User: An arginine on a helix marks this site on YoeB, a bacterial endoribonuclease. I have a nanobody design against it.

The target is: MKVTFTRDGWADYTSWANERATLKRINRMIEEAVRDPAVGIGKPERLSHNLSGYWSRRITDEHRLVYRVRDEELVIVQARYHY

The starting nanobody is: QLQLVESGGGLVQAGGSMRLSCAASGTIDDYKVGWHRQAPGKQRELVARILGTLTYYDDSVKGRFTISRDNTKNTVYLQMNSLKVEDTAVYYCAAENVGNTPYSPGRLIYWGQGTQVTVSS

Predicted starting complex, target first:
């Protein structure tokens, strides 16, 4: 399955470049989500029944990895708590 | 396109509570929906945002404000408690589609007309 980042997803992901432990955890979450979006670390949860294919995992207490699975792509929408 | 209408603003004494509503003309399922505010002479700032069950709050409102949504009514709420004079502003609802790609020419954000919140001492 391909991994794709939205503009916001990529900005969030790269913002962790100097936080090696956190970035390693995010990379593991992405690898696990590629295999199965519902299985892995960080308590995978569907965002709502109405948000088709959107999931979240806990990076930390405050930060979330938000991703969508569509057409054999894993799309990273967000990787940091922000607006 | 998507239309947003805010309601619930008005005058309230400091320490009081108020609930704002943002009614959308269609489904908001694929949208980040947020409340922004603009005080006189200041720039518009994000106050709170919701995406599905995930919420964000500016530090100035954490613990006092709660954002929520009712997808059956396509409506997002901002419950404001322990209001301060500093919370006085026009509050705007905004919706942004979460599926936007980097190839879009700029971000498309739908805005409401705003509702005035005035906190008196």

Expert: Every structure and outcome here is a model's prediction, with nothing measured. Numbering runs sequentially along each chain, not by an antibody scheme.

User: Does D29Y/T55I, in CDR1 and CDR2, favour binding or disfavour it?

Expert: The prediction disfavours it, so the start remains the running best. Neither version is placed reliably on the target, and the two substitutions' effects cannot be separated.

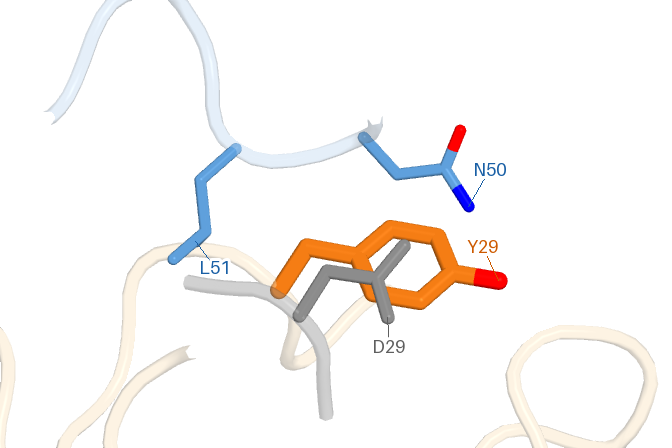
D29Y near target N50 and L51, with the old side chain gray, the new one orange and target residues blue. Each close-up shows one of several predicted models, with close polar atoms joined by dashes; the text counts only contacts that most of the models share.

User: Imagine only G52W, in CDR2. How does affinity compare?

Expert: Predicted affinity is lower, so glycine stays. With the docking still uncertain, contacts offer no explanation.

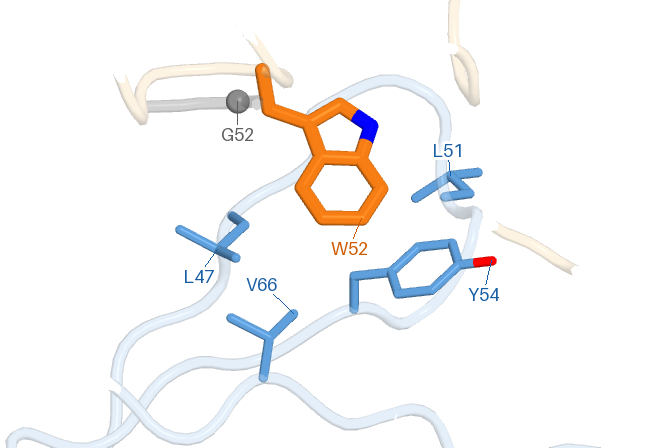
G52W with target L47, L51, Y54 and V66.

User: Tell me if G99L, in CDR3, compromises binding.

Expert: It doesn't; it greatly strengthens predicted binding and joins the running best. The nanobody now has a well-defined placement, with L99 against target R68. Leucine probably supplies an anchor that glycine cannot, and may also steady the loop.

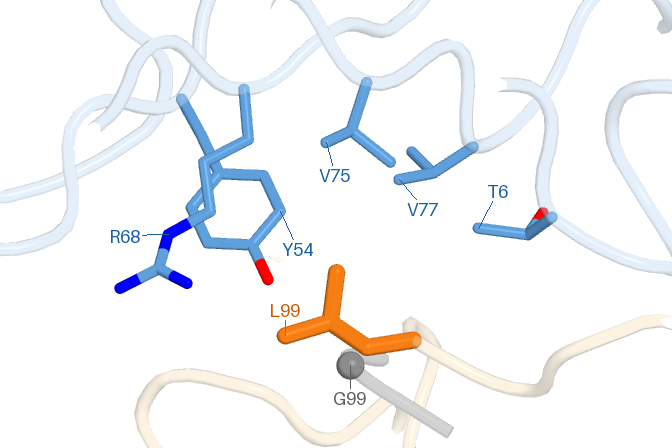
G99L with target T6, Y54, R68 and V77.

User: Is N100D, next door, harmful or helpful?

Expert: Neither, apparently, in the model, so asparagine stays. Both residues make a backbone-to-backbone hydrogen bond with target R7. Aspartate trades asparagine's other hydrogen bonds, to the backbone of target R7 and D8, for a salt bridge with R7, perhaps an even exchange.

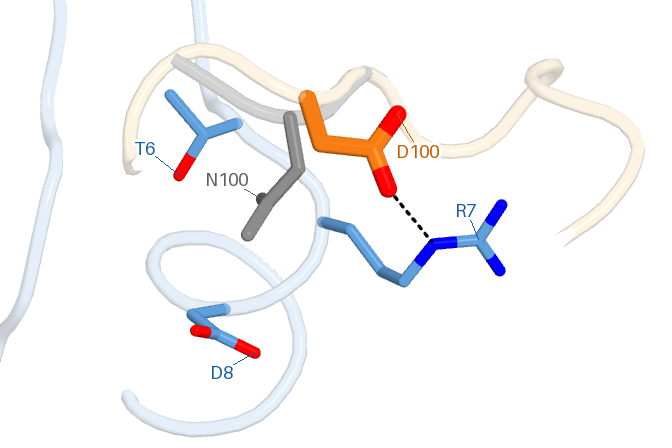
N100D with target T6, R7 and D8.

User: Would L51F/N100Q be a gain or a loss?

Expert: A predicted gain, and both carry forward. In CDR2, binder L51 only grazes target L47, V66 and Q78, whereas phenylalanine rests against L47, Y54 and V66. Q100 keeps just the backbone-to-backbone bond with target R7. Elsewhere, binder P102 meets target F5, and binder R49 loses its hydrogen bond to the target's H82 backbone. Better filling of a hydrophobic patch is plausible, but this round isolates neither substitution.

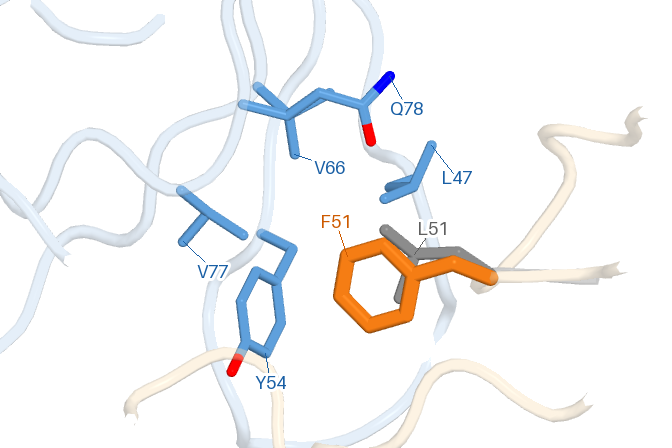
L51F with target L47, Y54, V66 and Q78.

User: Is D30N, in CDR1, likely to harm binding?

Expert: No, it is predicted to be neutral, and aspartate stays. Asparagine loses some packing against target Y54 but keeps the hydrogen bond to it, suggesting that the charge is dispensable.

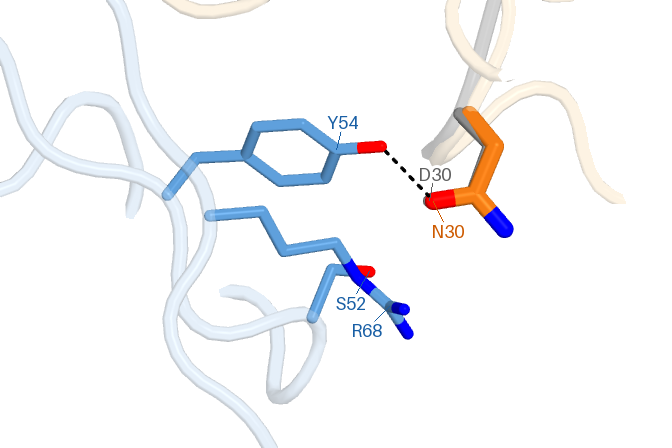
D30N with target S52, Y54 and R68.

User: Does D29F favour binding or disfavour it?

Expert: Neither, the model suggests. Aspartate skims target N50 and Y54, while phenylalanine lies against N50 without evident benefit. The running best stands.

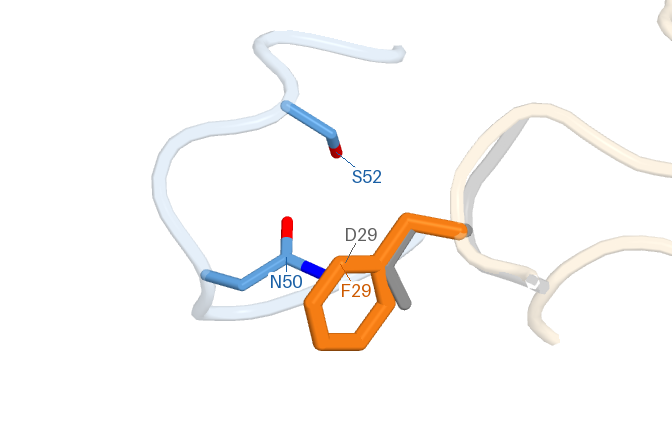
D29F with target N50 and S52.

User: Suppose the only change is D29I. How does affinity compare?

Expert: Predicted affinity is roughly unchanged, so D29 remains. Isoleucine brushes target N50 and Y54 as lightly as aspartate does, as might be expected at an interface's edge.

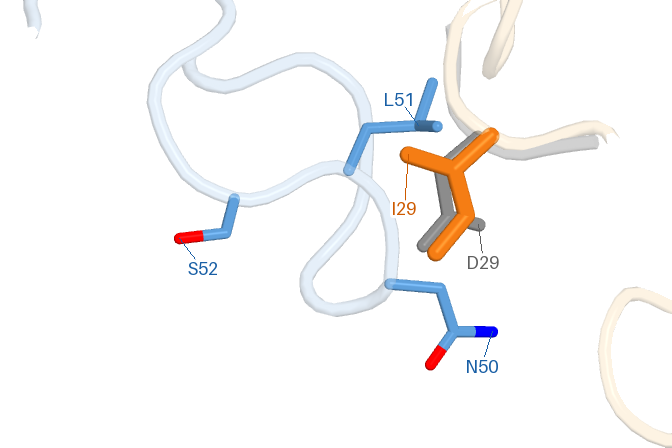
D29I with target N50, L51 and S52.

User: Tell me if Y56F, in CDR2, compromises binding.

Expert: No, modelled binding is intact, though tyrosine is retained. Both rings contact target Y81 and Y83. Phenylalanine adds target H82, and binder T53 gains a hydrogen bond to the target's L47 backbone. The hydroxyl seems unnecessary.

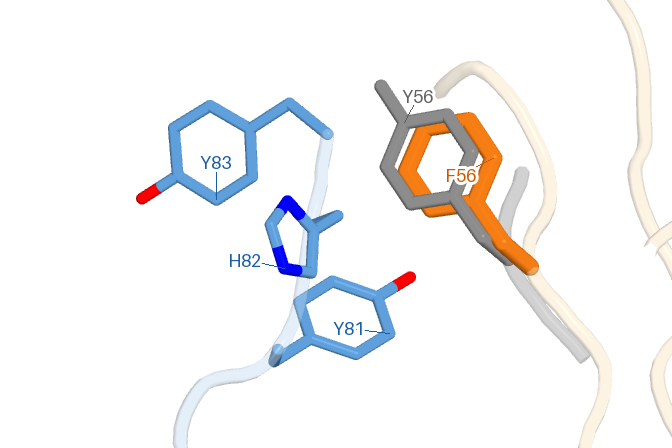
Y56F with target Y81, H82 and Y83.

User: Is G106V, in CDR3, harmful or helpful?

Expert: Neither, by the prediction, and glycine stays. Both residues hardly reach target R7, so the added bulk appears to go unused.

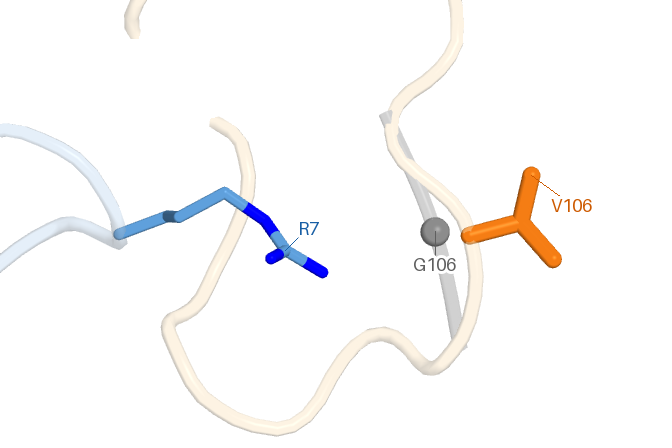
G106V with target R7.

User: Would D30I be a gain or a loss?

Expert: A large predicted loss, so it is dropped. The hydrogen bond and packing with target Y54 give way to glancing contact with target L51 and Y54. Binder F51 shifts from target V66 to target L51, and binder V98 leaves Y54, although binder T53 gains a bond to the target's L47 backbone. Since asparagine is tolerated, position 30 probably needs a hydrogen-bonding group.

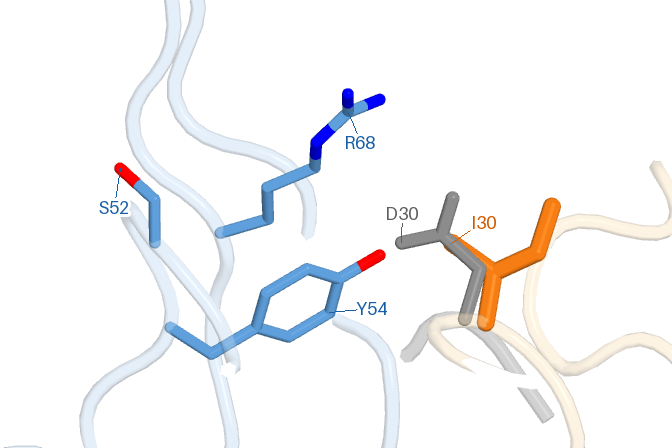
D30I with target S52, Y54 and R68.

User: Is L99A likely to harm binding?

Expert: Yes, the predicted harm is severe, and leucine stays. Alanine gives up the packing against target R68 and only grazes T6, while binder V98 loses target V77. A new salt bridge from binder D30 to R68 does not compensate. Like glycine, alanine seems too small here.

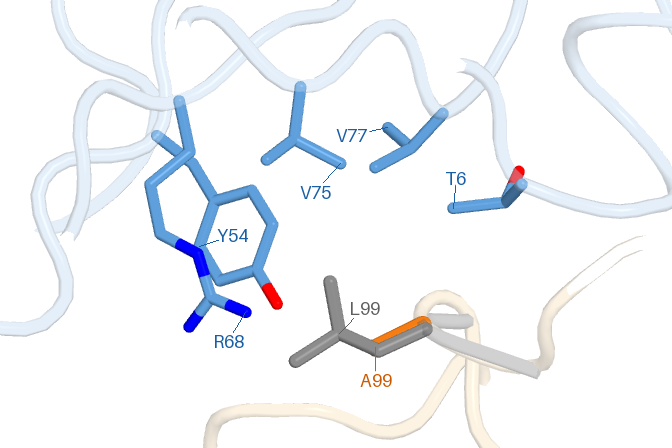
L99A with target T6, R68 and V77.

User: On the present running best, does G52W favour binding or disfavour it?

Expert: The prediction favours it, and it is kept. Glycine scarcely meets target L47, whereas tryptophan spreads across the loop at L47, S48 and H49. The same substitution hurts the starting design, so the broad ring may help only once the rest of the interface is seated.

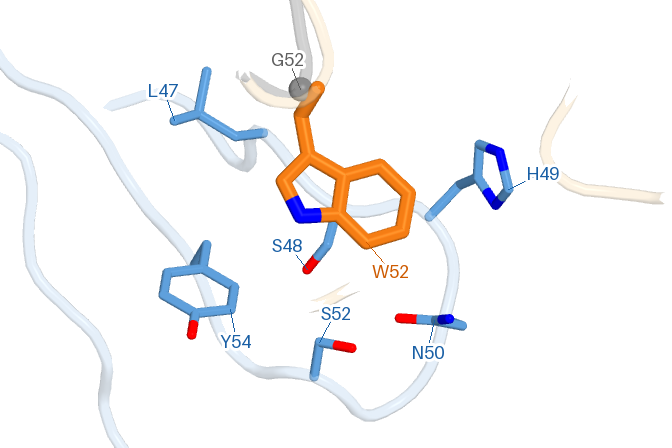
G52W with target L47, S48 and H49.

User: Imagine that design with Y56S. How does affinity compare?

Expert: Computed affinity is comparable, and tyrosine stays. Serine still contacts target Y81 and Y83, and replaces packing against H82 with a hydrogen bond to its backbone. Binder L46 also reaches Y83. A ring appears optional here.

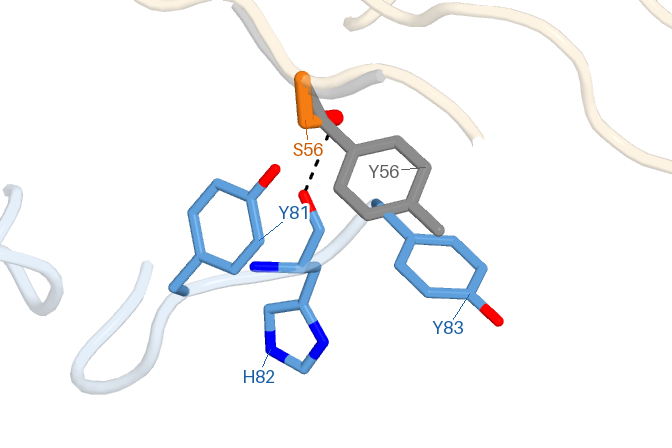
Y56S with target Y81, H82 and Y83.

User: Tell me if D29Y alone compromises binding.

Expert: Yes, predicted binding suffers, so aspartate remains. Tyrosine keeps the hydrogen bond that D29 now makes with target N50, adds one to the target's S52 backbone and lies against S52 and Y54. Binder L46 also gains target Y83. These added contacts do not explain the loss.

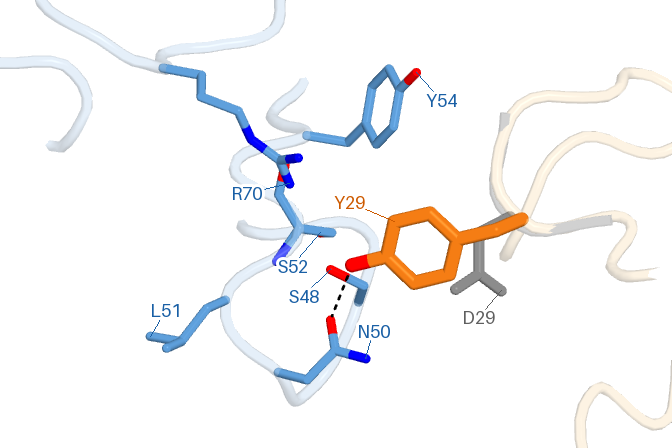
D29Y with target N50, S52 and Y54.

User: Is R107Y, in CDR3, harmful or helpful?

Expert: Harmful, apparently, in the model, and arginine stays. Both side chains rest against target R7, but tyrosine cannot make arginine's salt bridge with target D8. Losing that charge pair is the likely cost.

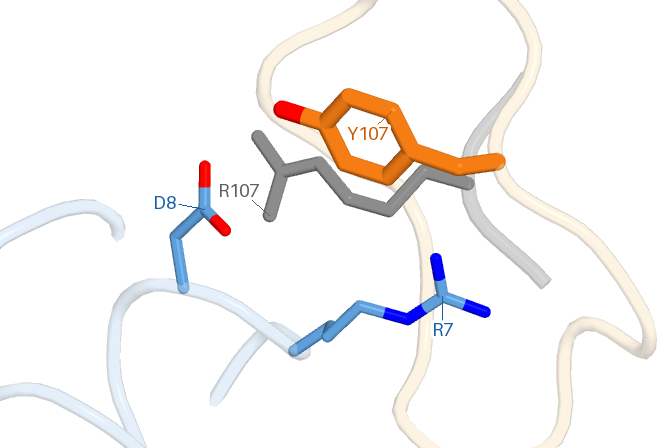
R107Y with target R7 and D8.

User: Is S104Q, in the same loop, likely to harm binding?

Expert: No, it is expected to be neutral, and serine stays. Either residue hydrogen-bonds to target R7 through its own backbone, which probably explains why the side chain matters little.

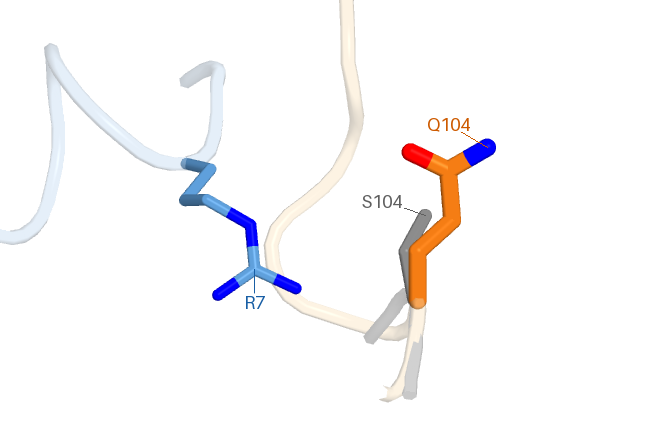
S104Q with target R7.

User: Which design comes out best overall?

Expert: The one carrying L51F/G52W/G99L/N100Q, which has a confidently modelled interface and is predicted to bind far better than the start.

Its sequence is: QLQLVESGGGLVQAGGSMRLSCAASGTIDDYKVGWHRQAPGKQRELVARIFWTLTYYDDSVKGRFTISRDNTKNTVYLQMNSLKVEDTAVYYCAAENVLQTPYSPGRLIYWGQGTQVTVSS

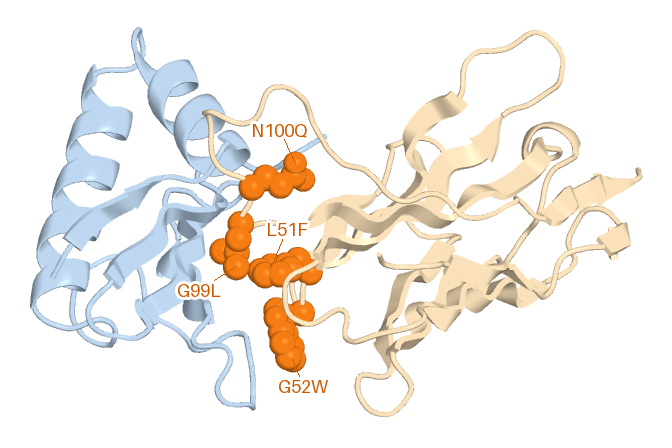
The whole final complex, with the target pale blue, the binder pale orange and side chains that differ from the start as orange spheres.

User: What does this target want from a binder?

Expert: The predictions favour a substantial hydrophobic side chain at binder position 99, with leucine against target R68. Once the binder is seated, they favour tryptophan at 52, across the target's L47 to H49 loop. Phenylalanine at 51 appears to suit target Y54 and V66, though its benefit is seen only together with N100Q.

On the polar side, they favour aspartate or asparagine at 30 to hydrogen-bond with target Y54, and arginine at 107 to pair with target D8. Target R7, the helical arginine, is held by the binder's backbone at 100 and 104, where side chains seem freer to vary. Positions 56 and 106 also tolerate the substitutions tried.

The predictions argue against glycine or alanine at 99, isoleucine at 30, and tyrosine at 107. They also disfavour tyrosine at 29, where more contacts come with weaker modelled binding.